# Side-chain changes in a nanobody against a molybdopterin synthase subunit

The target is the molybdopterin synthase sulfur carrier subunit from Planctomycetota. The binder, a 118-residue nanobody, is modelled against a helical patch on its surface.

Target sequence: MGRVADEGIMLQVKLFAQARQLAGSTQIELPWSDGQNVSRLKTELGQRCPALVPLIPSLLVAINNVYAANEAEIRCSDEVACFPPVSGG

Starting nanobody: QVQLQESGGGLVQAGGSLRLSCAASGSSLSAYTMGWYRQAPGKEREFVAAIKIGGSTEYADSVKGRFTISRDNAKNTVYLQMNSLKPEDTAVYYCAVIYIPGEPYNYWGQGTQVTVSS

Predicted structure:
């Protein structure tokens, strides 16, 4: 994997279960910019880690331990985690 | 809107080779990460290979050393060279634009069948 340029603020994203397995890592760094939200995070996650792409439509995202909708804003200081869906969605 | 057309699939004996092509229209592929994915009957679609904007490549462990992804920007086409094919490579192969401007989904081609006989 080539190193992405370290410009600006980087967001740490924790990965669990199948997401961790497909990514081959417990966490990844994604660029953060003002206006970041869960939808953009998912898009950037797929570009950074193509192995995750088939999982992304169903991927659950938690911000500071609270599940968040696609429109939810992500601040640069937030703790972000991604999980595959569990039983029932 | 990007449209993708896969070609080059078919029936091949184990140990053989195939080259898949993915021609794009509606947008230049040079601006995007492109990928190949595959889906066998009764299984979920899985990652095969990707080529990023800067030219770096990634491969699923199961295909490393046997498959090569490449891109011809002048023809707006992405290729997957598949060597040393095995029966477990049998699947429908899909080309994808991994497209990112605020959308949680990607653009996919229609798929091309690859069947590897033992």

All structures and outcomes are computed, not measured. Numbering is sequential along each chain, with no antibody scheme applied. Changes are always in the binder, and the baseline is the best design so far.

Initially, binder framework residues Y37, F47 and W108 cover target P50, A51, V53 and P54. CDR2 also meets P50, while CDR3 extends to target T43 and Q47.

## I98->Q + Y99->T

This CDR3 pair is predicted to make binding far worse, and no reliable pose emerges. Baseline I98 rests against target P50 and V53, whereas Y99 only grazes target T43. Polar glutamine may suit that nonpolar surface poorly.

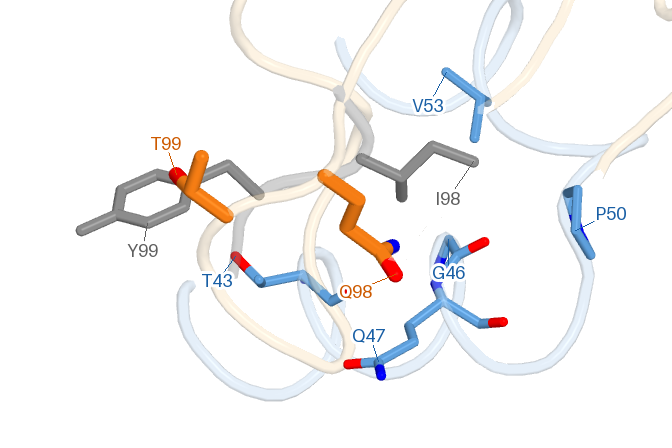
I98->Q + Y99->T overlaid on the baseline pose near target T43, P50 and V53, with old side chains gray, new ones orange and target residues blue. Only one of the repeated predictions is pictured each time, with dashes for its possible hydrogen bonds; the text goes by what most predictions agree on, which may be fewer bonds.

## I98->Q + Y99->F

This variant falls far below the baseline in prediction, again without a dependable pose. Keeping a ring at 99 does not help, casting suspicion on the shared glutamine, although it is never tested alone.

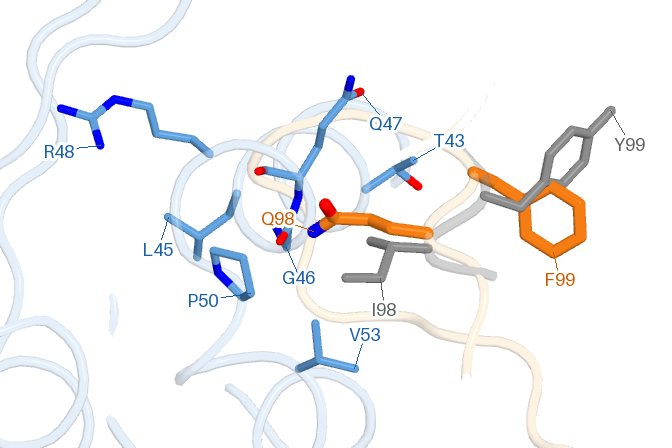
I98->Q + Y99->F overlaid on the baseline pose near target T43, P50 and V53.

## K52->R + P104->N

Predicted affinity comes out ahead, and this variant becomes the baseline. In CDR2, R52 retains lysine's packing against target P50 and adds hydrogen bonds to the backbone of target Q47 and R48. In CDR3, N104 loses proline's faint contact with target S39 and T43. Arginine's guanidinium group, well suited to backbone carbonyls, is the likelier source of the gain.

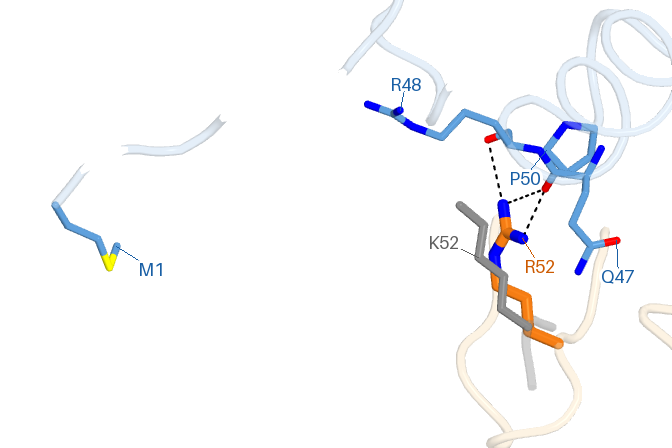
K52->R beside target Q47, R48 and P50.

## R52->Q + N106->G

The models class this pair as strongly affinity-reducing and cannot place the binder reliably. N106 in CDR3 merely brushes target V53, so the probable cause is shorter, neutral glutamine failing to reproduce arginine's backbone bonds.

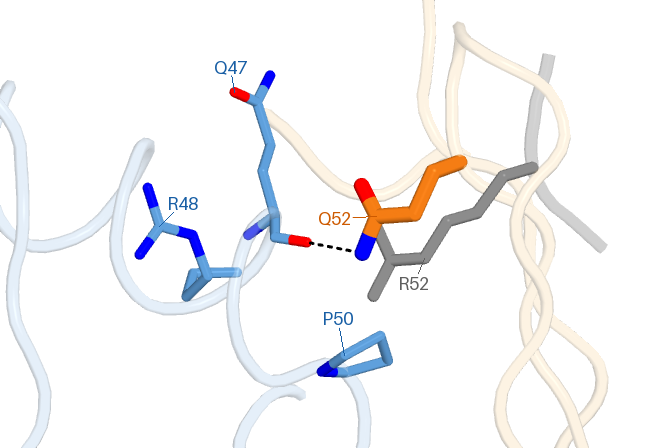
R52->Q beside target Q47, R48 and P50.

## R52->N + E58->L

These CDR2 changes make modelled binding much worse and leave the pose uncertain. Leucine could suit target P50, which E58 touches lightly, but asparagine probably lacks the reach to bond with target Q47 and R48.

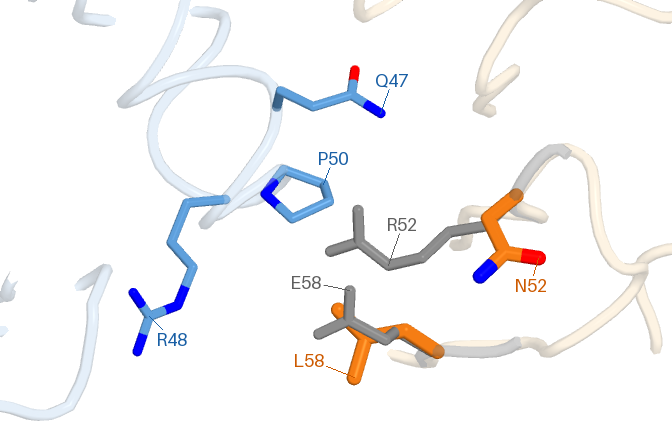
R52->N + E58->L overlaid on the baseline pose near target Q47, R48 and P50.

## T33->E + R52->L + I98->L + Y105->F

The variant greatly underperforms the baseline in prediction, with no credible pose. It replaces T33 in CDR1, which hydrogen-bonds to target Q47, removes arginine's donors and reshapes the side chain against target P50 and V53. Y105 only skims target T43. No single cause can be assigned.

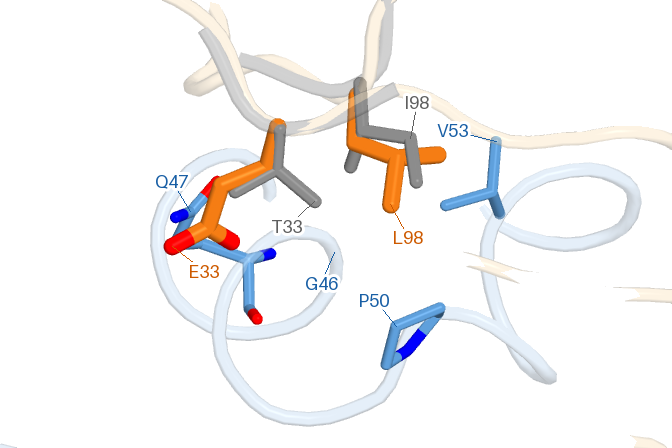
I98->L and T33->E overlaid on the baseline pose near target Q47, P50 and V53.

## E58->M + Y105->V

Computed affinity comes out behind the baseline. M58 packs against target P50, but R52 stops doing so, suggesting competition for that surface. V105 loses tyrosine's slight contact with target T43. A new backbone hydrogen bond between Y99 and target Q47 does not offset these losses.

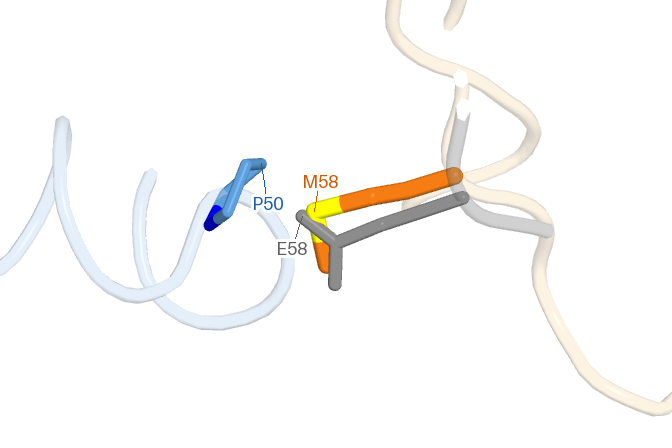
E58->M beside target P50.

## R52->K + Y99->V

This pair is predicted to be sharply affinity-reducing, and its pose is unresolved. It removes both the guanidinium group and the ring that now lies against target Q47. The starting design docks with K52, so lysine alone is an incomplete explanation.

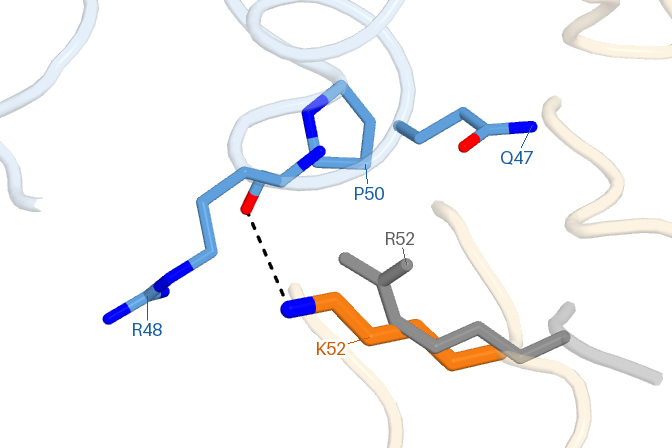
R52->K beside target Q47, R48 and P50.

## R52->Y + Y99->F + Y105->K + N106->Q

Together these are expected to weaken binding greatly, with no trustworthy pose. Tyrosine at 52 probably cannot mimic arginine's bonds to the target backbone. The CDR3 changes affect packing on target Q47 and marginal contacts with T43 and V53, and may also contribute.

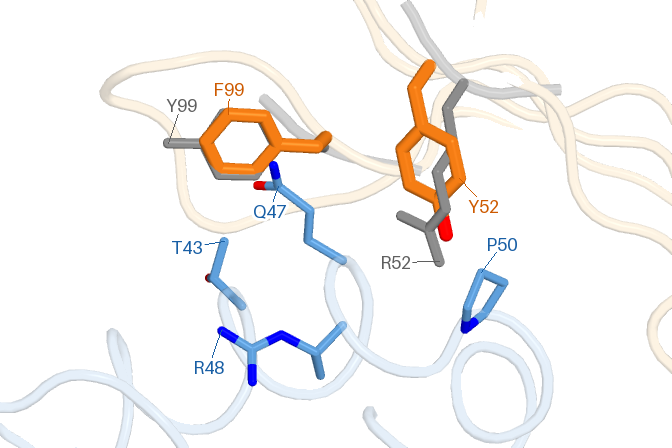
R52->Y and Y99->F near target T43, Q47, R48 and P50.

## R52->K + E58->D

The modelled variant trails the baseline by a wide margin and has no settled pose. Both charges are conserved, so charge alone appears insufficient beside target Q47, R48 and P50. Side-chain length and hydrogen-bond geometry probably matter too.

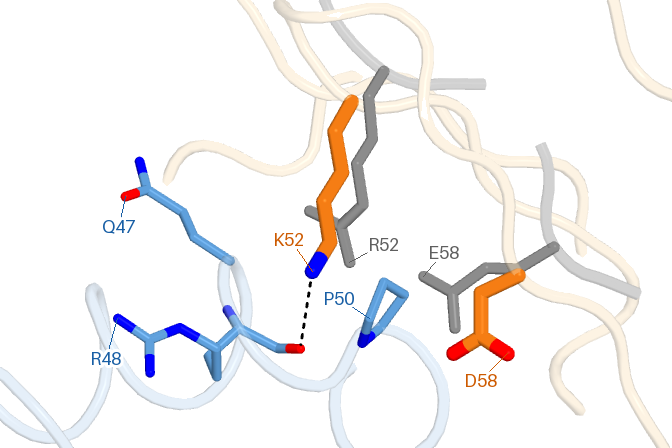
R52->K + E58->D near target Q47, R48 and P50.

## I98->N + Y105->M

Predicted affinity falls behind the baseline. N98 hydrogen-bonds to the backbone of target T43 and G46 and packs against G46 and Q47, but abandons P50 and V53. M105 trades one faint contact, target T43, for others at K42 and I56. The new polar bonds apparently do not replace isoleucine's nonpolar packing.

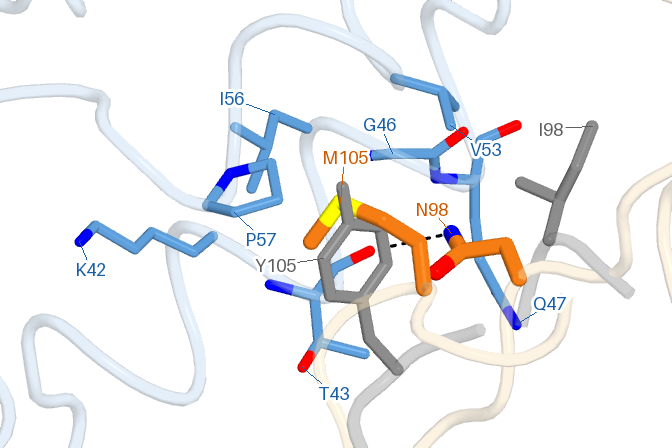
I98->N + Y105->M near target K42, T43, G46, Q47, V53 and I56.

## G54->D + Y99->S + I100->N + Y105->F

This set is classed as affinity-enhancing in prediction and becomes the baseline. S99 exchanges tyrosine's packing on target Q47 for a backbone hydrogen bond to it. N100 lightly touches target T43 and Q47, where I100 no longer held a steady contact, and binder P101 gains packing on target E44. Neither D54 in CDR2 nor F105 makes lasting contact. CDR3 may settle more favorably, but no change is isolated.

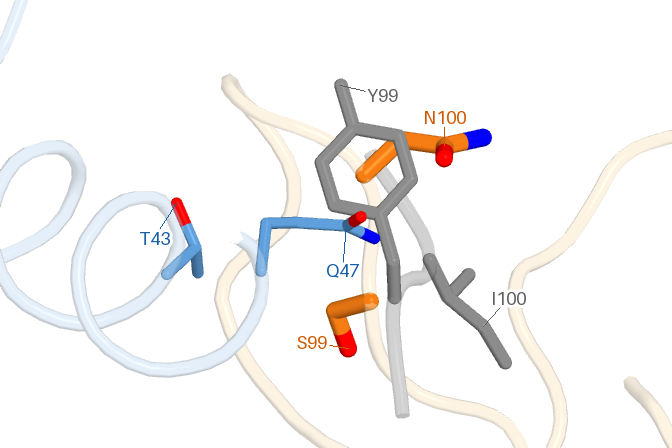
Y99->S and I100->N beside target T43 and Q47.

## I98->V + G102->W

This CDR3 pair makes predicted binding far worse. V98 packs on target G46 and V53 but loses P50, along with isoleucine's packing and backbone bond at Q47. W102 gives up glycine's slight contact with target R40 and T43, and binder T33 loses its bond to Q47. Either the shorter valine or the bulky tryptophan could displace the loop.

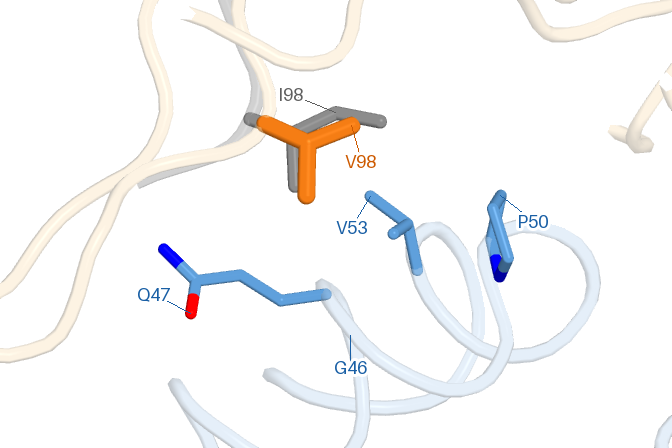
I98->V beside target G46, Q47, P50 and V53.

## R52->V + S99->G + N100->F + E103->D

In the models this variant performs far below the baseline and lacks a convincing pose. R52 and S99 both hydrogen-bond to target Q47 in the baseline, while N100 and E103 graze target T43. Valine cannot donate a side-chain hydrogen bond, and glycine may loosen CDR3.

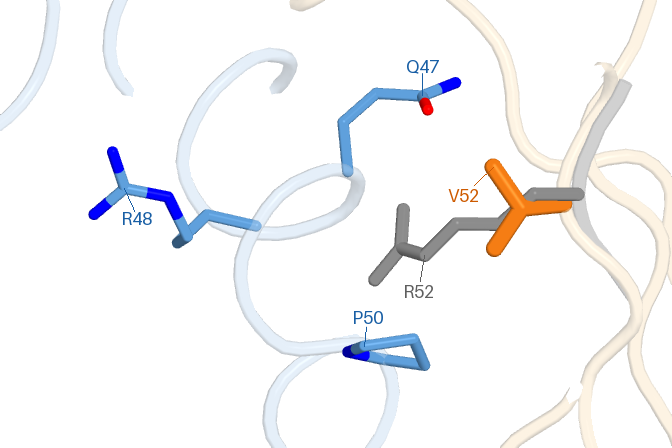
R52->V overlaid on the baseline pose near target Q47, R48 and P50.

## R52->T + S99->V

Expected affinity comes out far behind, with the pose again undetermined. Threonine is probably too short to reach the backbone of target Q47. S99 bonds through its own backbone, so branched valine would more likely interfere by altering loop shape.

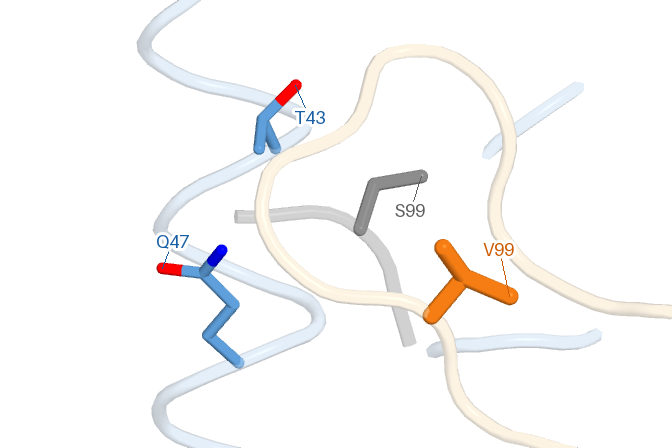
S99->V beside target T43 and Q47.

## P101->W + N104->P

The pair is computed to be affinity-enhancing and is carried forward. W101 loses proline's packing on target E44 and only skims T43. Restoring P104 exchanges a hydrogen bond to target S39 for packing on S39 and K42, and binder G102 gains a backbone bond to S39. Proline may stiffen the loop in a useful shape, though its effect cannot be separated from tryptophan's.

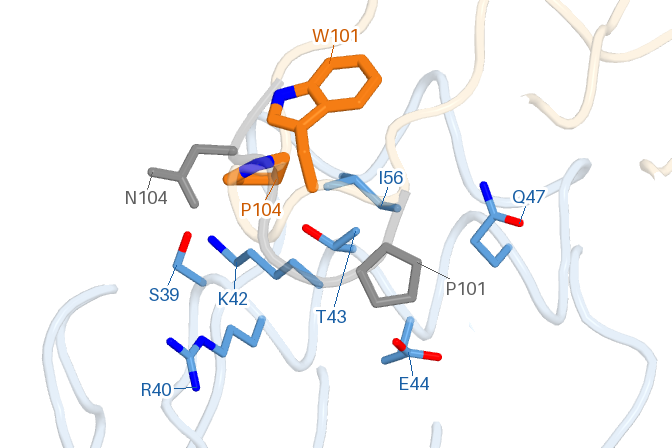
P101->W + N104->P near target S39, K42, T43 and E44.

## S99->N + N100->G + E103->R + N106->T

These CDR3 changes are predicted to make binding much worse. N99 loses the backbone bond to target Q47, G100 loses its light contacts, and R103 loses glutamate's bonds to target S39 and T43. Binder T33 also releases Q47, and G102 and P104 release S39, while T106 gains packing on target V53. Repulsion between R103 and target R40 or K42 is one possible cause.

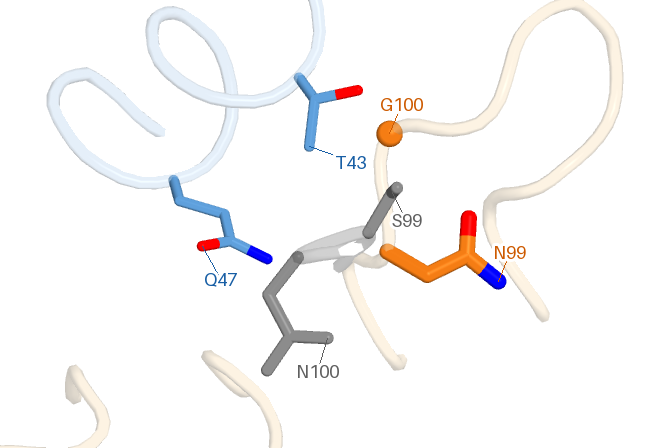
S99->N and N100->G beside target T43 and Q47.

## The resulting design

The best design carries K52->R + G54->D + Y99->S + I100->N + P101->W + Y105->F, with position 104 back to proline. It is predicted to bind far better than the start, with a confidently modelled interface.

Final sequence: QVQLQESGGGLVQAGGSLRLSCAASGSSLSAYTMGWYRQAPGKEREFVAAIRIDGSTEYADSVKGRFTISRDNAKNTVYLQMNSLKPEDTAVYYCAVISNWGEPFNYWGQGTQVTVSS

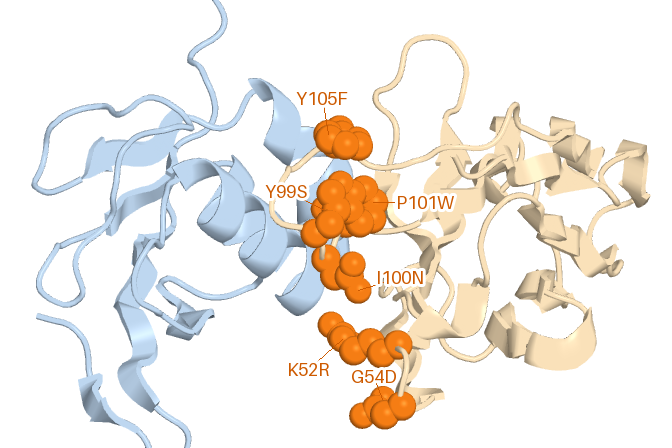
The final complex, with the target pale blue, the binder pale orange and side chains that differ from the start shown as orange spheres.

## What the target wants

The predictions favor nonpolar cover over target P50, A51, V53 and P54, supplied by binder I98 and A50 and the aromatic Y37, F47 and W108. Y37 also hydrogen-bonds to the P50 backbone. Of these positions only 98 is varied, and every variant lacking its isoleucine fares worse.

Around target Q47, the models favor hydrogen bonds from binder T33, the backbone at 98 and 99, and a long donor at 52, where arginine reaches the Q47 and R48 backbone. Near target S39, K42 and T43, they favor a loop bearing glycine at 102, glutamate at 103 and proline at 104, with a small serine at 99.

The predictions argue against replacing R52, making position 98 polar or shorter, and placing bulk at 102 or positive charge at 103. Because every variant combines changes, these preferences are inferred, and those at 102 and 103 rest on the least evidence.